# Reshaping a minibinder for an Echinicola lipocalin

The target is a lipocalin family protein from Echinicola, or possibly one domain of it.

Target sequence: MRKLILFGLLIFMGKMTLAQRIEPAKLKGEWKLVQADMVDQVRSSLAYRQAMGEQREAMEYKIKRLLENTFYHFQDGDSLHYTDLKEGAIVQQHANFTLDQDTLLIKKSSKIKKAKIVELTAARLVIVPIVEGKETMGKMVFEKVRP

Starting binder: MDFSGFSDERIEGEIERYEAVLEELEEAGGNLTPEIIERLQRKAYPPQYQDFYRDPLPPPDQTPPWLNPDILRREIRELKEERERRRRAAQ

This is the structural model for those sequences.
Amino acid sequence: MRKLILFGLLIFMGKMTLAQRIEPAKLKGEWKLVQADMVDQVRSSLAYRQAMGEQREAMEYKIKRLLENTFYHFQDGDSLHYTDLKEGAIVQQHANFTLDQDTLLIKKSSKIKKAKIVELTAARLVIVPIVEGKETMGKMVFEKVRP
Amino acid sequence: MDFSGFSDERIEGEIERYEAVLEELEEAGGNLTPEIIERLQRKAYPPQYQDFYRDPLPPPDQTPPWLNPDILRREIRELKEERERRRRAAQ
């Protein structure tokens, strides 16, 4: 009895130090991008700071279009529909997704993109895209369109 | 430039990439074709940012203002100074 209780406490403490689990049902629904760290990273870049007139306006136009037109809709099953901006056009895209603990895997055609879910509530989704290399894209913050 | 918002990884990465760009820019000797400019831009910034810097209708006869040896040397120097300041603050 006493030895079993001590062993159970040690296991519980170990589990508390493990990764946070994400509830997949909360992901369901439509989400709008409201903030992205990579926007701040672009605006602080050498290319942006040295850009003049129309070049800077073109960069800002692309930032505006990104923030206004990025929606993720996680549907029943593993279906993801999202709005993308390619060469100035708004394009509807479809992908499949799976959730491995806190890692979101998005498969489109032969490519798999990964993102870590840092926060997921009924109203708020925060992800960090996983990219090759040491530099991070930072956080992408989404708000629920229809709670 | 105030680099206080940059991560350590970004500072190190920009130093490495801008040094490589500067080396190729100096080897080109002022002969910057659109193909060379595009290659240098791909070298200067991580792939995830390329769409923001790529002009859908690039001027055929313009070199981007940041592709300048003096500007790149200054940026590299200031990044290295920030890296050193952080190393001292951590001791």

Every structure and binding change here comes from computer prediction, with nothing measured in the lab.

## Phenylalanine in place of Tyr18, glycine in place of Arg54

Do these binder substitutions lower predicted binding? Yes, sharply. Phe18, in the first helix, still rests against target Leu46. In the third helix, Gly54 loses Arg54's backbone hydrogen bond to target Lys62, and the binder shifts position. Glycine may loosen that helix, though either substitution could be responsible. The starting binder remains the working design.

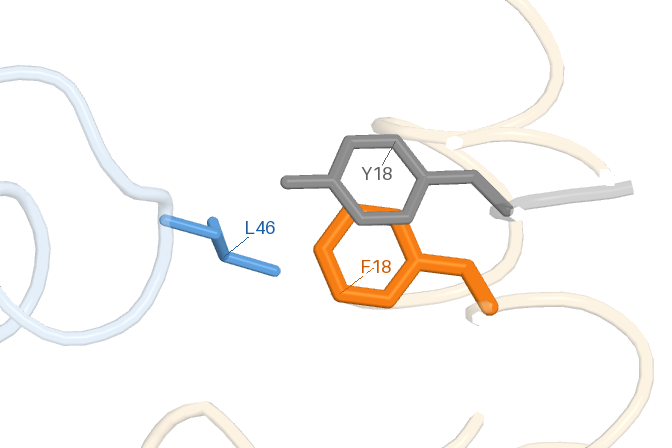
Phenylalanine in place of Tyr18 beside target Leu46, with the old side chain gray, the new one orange and target residues blue. The close-ups each come from a single predicted structure, whose polar contacts are dashed; the description keeps to bonds found in a majority of the models.

## Glutamine in place of Arg10, leucine in place of Pro46 and Tyr53

What effect does this variant have? A very unfavourable one: modelled binding suffers badly. In the first helix, Gln10 trades Arg10's hydrogen bond to target Ser44 for one to Thr136. The binder's new Leu46 only grazes the target. Leu53 keeps the tyrosine's contacts with target Val42, Ser45 and Ala47 but has no hydroxyl to bond with Ser45, a plausible cost.

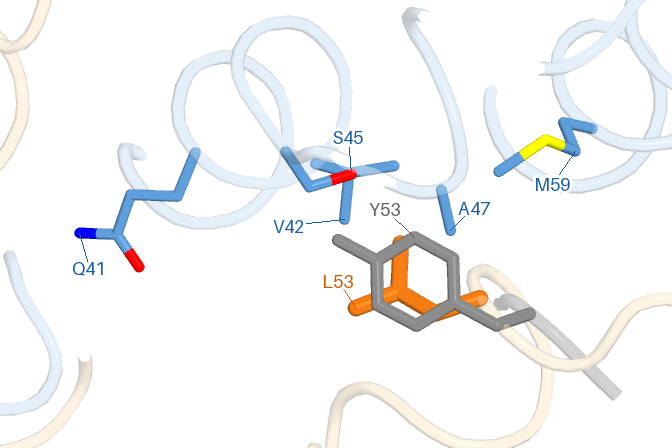
Leucine in place of Tyr53, near target Val42, Ser45 and Ala47.

## Lysine in place of Arg10 and Glu75, leucine in place of Ile71

Would this variant bind worse or better? Far worse, by prediction, with no reliable complex to inspect. In the working design's fourth helix, Ile71 touches target Leu46 and Gln50, while Glu75 forms a salt bridge with target Arg49. Lysine at 75 would probably turn that attraction into repulsion.

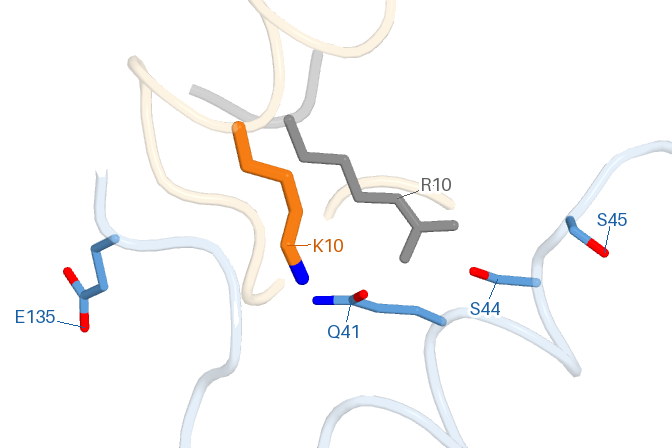
Lysine in place of Arg10, near target Gln41, Ser44 and Glu135.

## Histidine in place of Arg17 and Gln62, asparagine in place of Tyr18

Does predicted binding fall here? Yes, steeply, and the binder's placement becomes uncertain. Binder Gln62, in a loop, has no lasting contact to lose. The other substitutions remove Arg17's salt bridge to target Glu135 and the ring covering target Leu46, making them likelier causes.

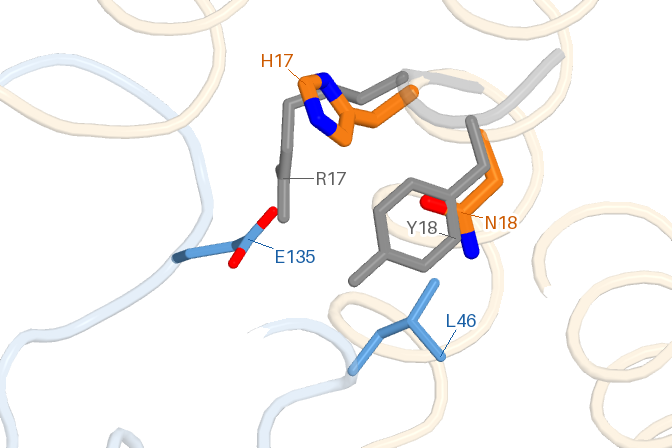
Asparagine in place of Tyr18 and histidine in place of Arg17, overlaid on the earlier pose near target Leu46 and Glu135.

## Isoleucine in place of Tyr45, leucine in place of Tyr49

How does this pair affect the binder? Neutrally: predicted binding is about the same. These loop positions give up hydrogen bonds to target Ala47 and Gln41 respectively, while Leu49 stays against target Met38 and Val42. Neither tyrosine seems essential, but the working design is unchanged.

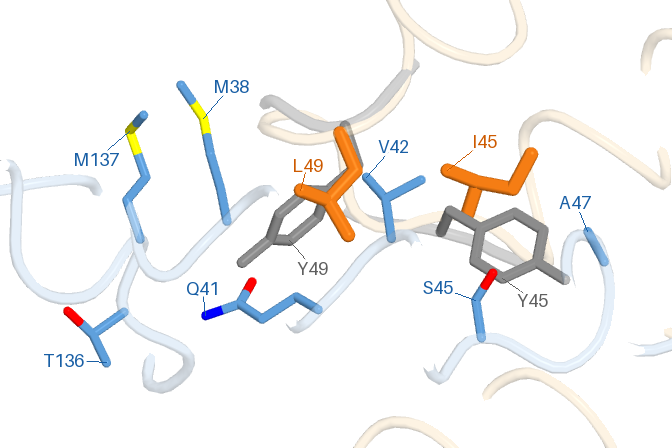
Leucine in place of Tyr49 and isoleucine in place of Tyr45, near target Met38, Gln41, Val42 and Ala47.

## Tryptophan in place of Tyr45, phenylalanine in place of Leu72, glutamate in place of Arg74

Would these help or hurt? Hurt, the prediction says. Trp45 touches target Ala47 without the old hydrogen bond, a loss the previous variant tolerated. In the fourth helix, Glu74 loses a faint contact with target Gln50, and Phe72 settles against target Leu46 as binder Trp66 leaves it. The added bulk may displace useful packing.

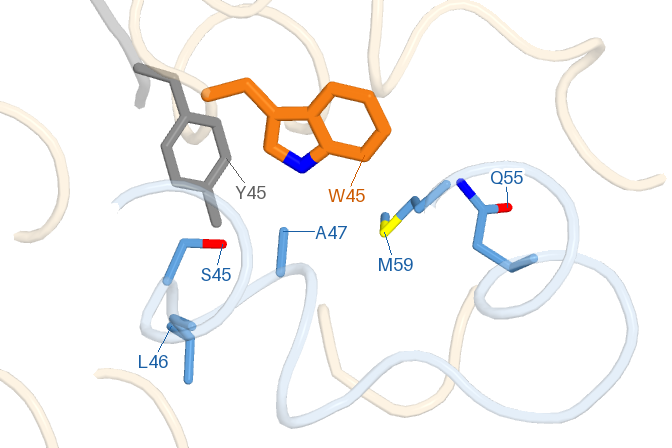
Tryptophan in place of Tyr45, near target Ser45, Leu46 and Ala47.

## Isoleucine in place of Tyr53, lysine in place of Glu75

Does this variant lose predicted binding? Yes, heavily, and no dependable complex emerges. It removes both the hydroxyl that bonds to target Ser45 and the negative charge facing target Arg49. Their separate costs cannot be told apart.

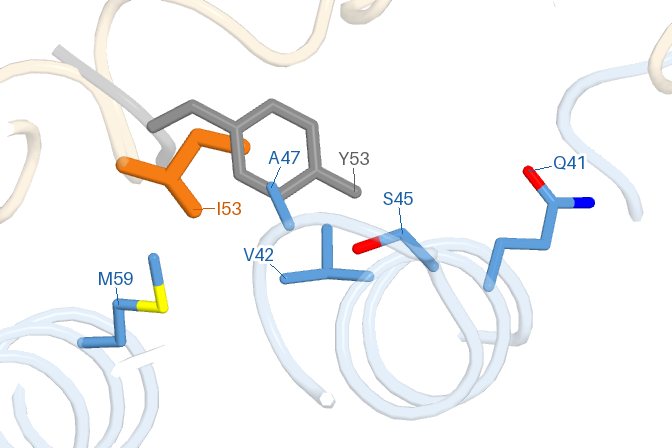
Isoleucine in place of Tyr53, near target Val42, Ser45 and Ala47.

## Methionine in place of Phe6, tyrosine in place of Arg10, glutamine in place of Tyr49

What do these do to binding? They are favourable: modelled binding improves. Met6 sits more loosely against target Ser44 than Phe6 did. Tyr10 exchanges arginine's hydrogen bonds for packing against target Gln41 and Thr136. Gln49 preserves the contacts with target Met38 and Val42 and the hydrogen bond to Gln41.

The backbones of binder Asp2 and Gly5 now bond to target Ser44 and Gln41, which may outweigh the loss of binder Arg17's salt bridge. All three substitutions enter the working design and share the credit.

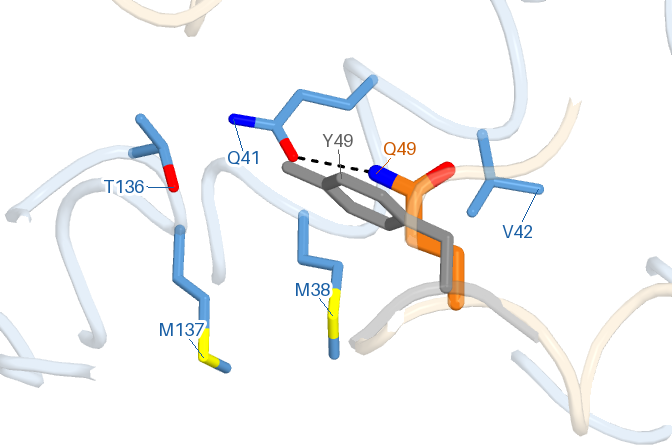
Glutamine in place of Tyr49, near target Met38, Gln41 and Val42.

## Threonine in place of Ser7, methionine in place of Ile71

Would this pair weaken binding or strengthen it? Strengthen it, by prediction. In the opening loop, Ser7 only brushes target Thr136, whereas Thr7 hydrogen-bonds to the backbone of target Glu135. Position 71 moves its contact from target Leu46 to Gln50, and binder Pro58 meets target Gln55. Any of these could contribute, and both substitutions join the working design.

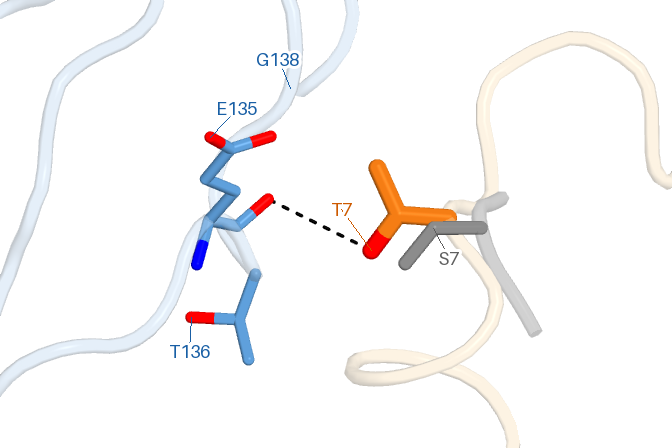
Threonine in place of Ser7, near target Glu135, Thr136 and Gly138.

## Proline in place of Thr7, tyrosine in place of Glu9, aspartate in place of Glu75

Does predicted binding drop? Yes. Pro7 and Tyr9 both lose hydrogen bonds to target Glu135's backbone, although Tyr9 finds target Gln41. The bonds from binder Asp2 and Gly5 also disappear, suggesting a disturbed opening loop. The shorter Asp75 keeps the salt bridge to target Arg49 but no longer reaches target Leu46.

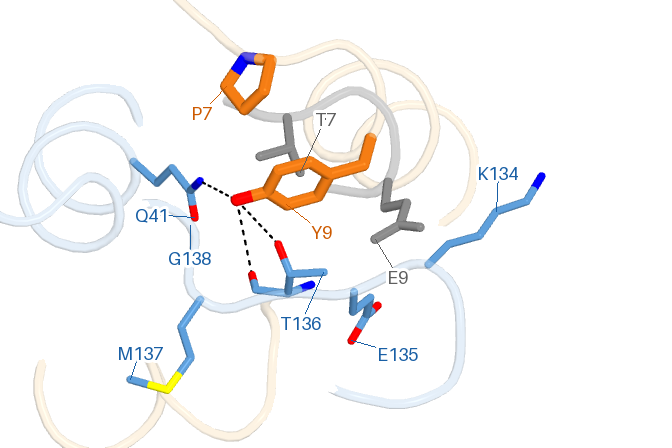
Tyrosine in place of Glu9 and proline in place of Thr7, near target Gln41, Glu135 and Thr136.

## Lysine in place of Gly5, histidine in place of Tyr10, methionine in place of Asp51

How does this combination fare? Very unfavourably: computed binding falls far. Lys5 gains a salt bridge to target Asp40 but loses glycine's backbone bond to target Gln41. His10 keeps touching Gln41 and lets go of target Thr136. Met51 retains the backbone bond to target Lys62, so the trouble more likely lies near the binder's N-terminus, where Asp2 and Thr7 also lose their bonds.

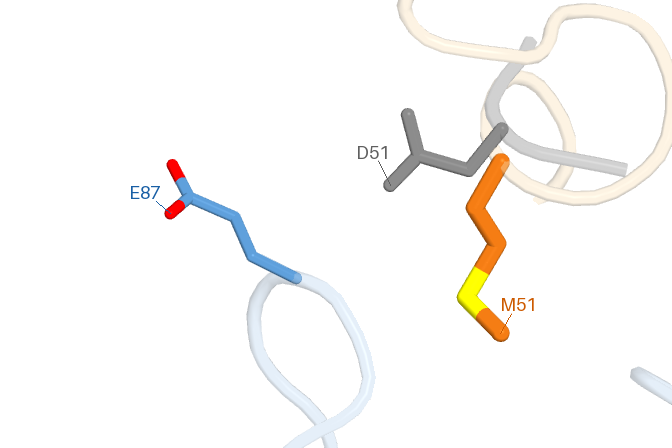
Methionine in place of Asp51, with target Glu87.

## Aspartate in place of Met1 and Pro65, tyrosine in place of Phe52

Would this binder be worse or better? Worse, as modelled. Positions 1 and 65 have only marginal contacts to begin with, and Tyr52 touches target Met38, Val42, Lys62 and Ile63 just as phenylalanine does. Binder Pro58 leaves target Gln55, but the contacts explain little. A hydroxyl may be unwelcome in the largely nonpolar patch around position 52.

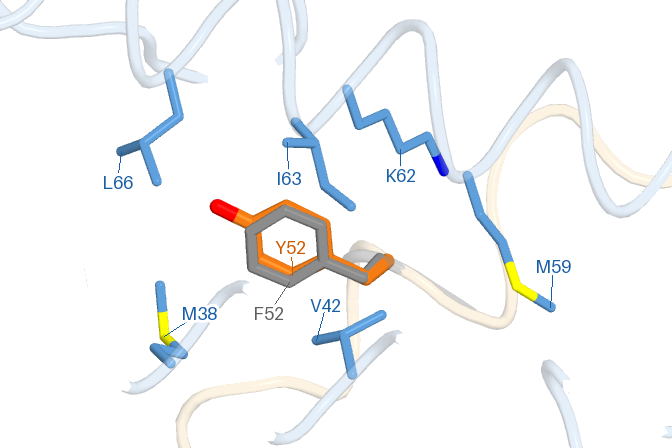
Tyrosine in place of Phe52, near target Met38, Val42, Lys62 and Ile63.

## Proline in place of Phe52, glutamine in place of Tyr53 and Glu75

Is there a drop in predicted binding? Yes, a large one. The binder shifts, and positions 52 and 53 abandon the patch around target Val42, merely skimming target Glu87. Losing both rings probably removes an anchor, and proline may distort the helix. Gln75 holds target Arg49 by a hydrogen bond instead of a salt bridge.

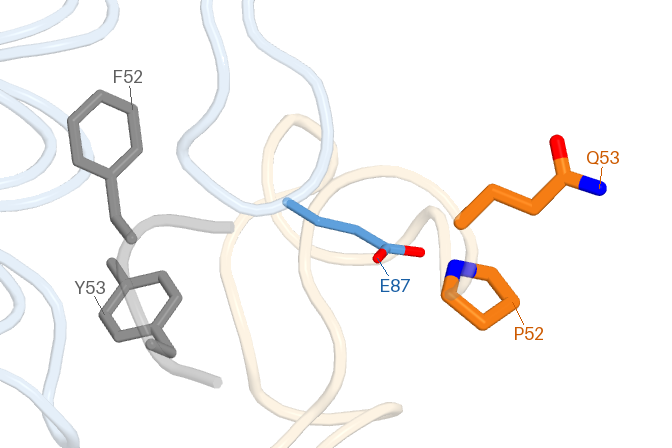
Glutamine in place of Tyr53 and proline in place of Phe52 near target Glu87, with the old binder overlaid on the new pose.

## Glutamate in place of Phe52 and Asp55

What is the effect of these glutamates? Strongly unfavourable: predicted binding suffers greatly. Glu52 leaves the nonpolar patch, where burying a charge would likely be costly. The binder moves, Asp51 and position 55 lose their backbone bonds to target Lys62, and Tyr53 loses its bond to target Ser45.

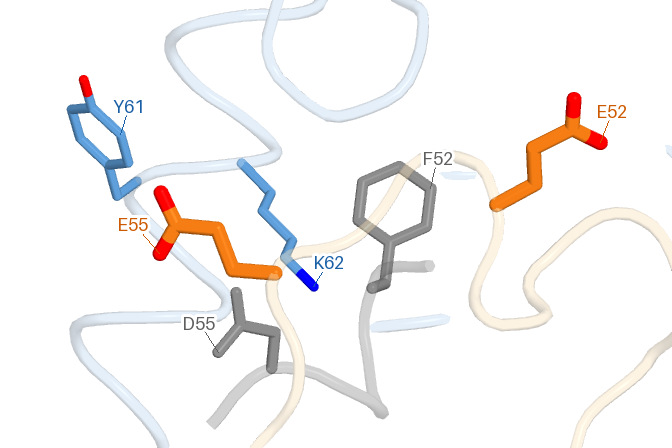
Glutamate in place of Phe52 and Asp55 near target Tyr61 and Lys62, with the old binder overlaid on the new pose.

## Serine in place of Gly5, glutamine in place of Tyr10, valine in place of Met71

Would these make for worse binding or better? Much worse, in the prediction. Ser5 loses the backbone bond to target Gln41, Gln10 makes only glancing contact with target Gln41 and Thr136, and Val71 swaps target Gln50 for Leu46. Binder Asp2 and Thr7 again lose their bonds, suggesting that this end depends on glycine's flexibility, tyrosine's broad ring, or both.

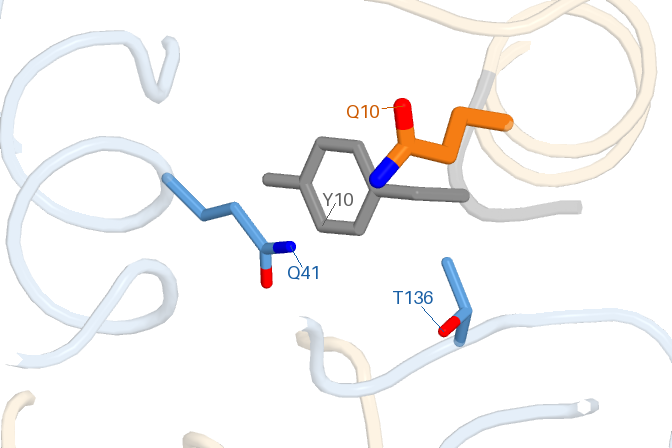
Glutamine in place of Tyr10, near target Gln41 and Thr136.

## Lysine in place of Tyr10, leucine in place of Glu75

Does modelled binding decline? Yes, drastically, with no trustworthy placement of the binder. Lysine lacks the flat ring that lies against target Gln41 and Thr136, and leucine cannot pair with target Arg49. Either loss could matter.

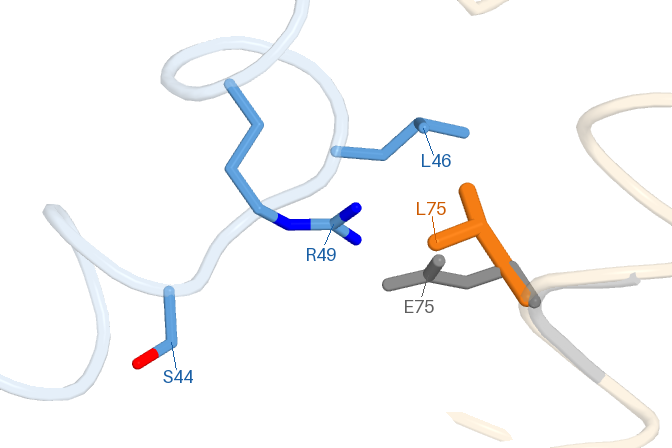
Leucine in place of Glu75, overlaid on the earlier pose near target Ser44, Leu46 and Arg49.

## What this target wants

The best design carries Met6, Thr7, Tyr10, Gln49 and Met71. It is predicted to bind better than the starting binder, with a confidently modelled interface.

Final binder: MDFSGMTDEYIEGEIERYEAVLEELEEAGGNLTPEIIERLQRKAYPPQQQDFYRDPLPPPDQTPPWLNPDMLRREIRELKEERERRRRAAQ

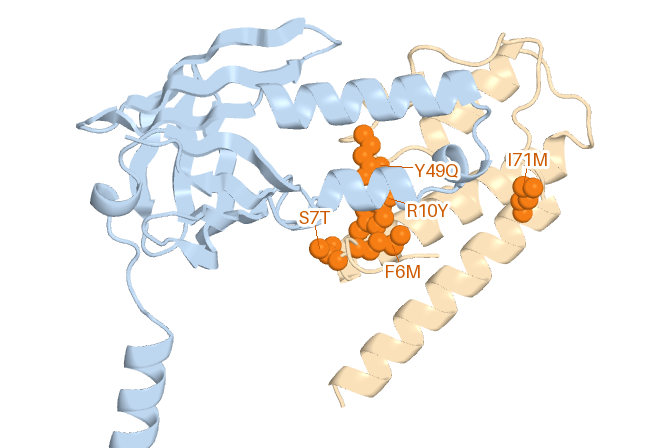
The final complex, with the target pale blue, the binder pale orange and the substituted side chains as orange spheres.

Substitutions always come in groups here, so each preference is an inference. At the centre, the predictions favor aromatic binder residues: Phe52 against target Met38, Val42, Lys62 and Ile63, and Tyr53 bonded to target Ser45. They also favor glutamate at binder position 75, reaching both target Arg49 and Leu46, with Trp66 and Met71 against target Gln50.

Near the N-terminus, they favor Gly5, Thr7, Glu9 and Tyr10, which together engage target Gln41 and the loop from Lys134 to Thr136. Binder position 49 accepts several side chains that reach target Met38 and Val42, with glutamine also bonding to Gln41.

The predictions discourage charge or proline at binder position 52, losing the ring at 53, removing or reversing the charge at 75, and replacing Gly5 or Tyr10 in ways that loosen the opening loop.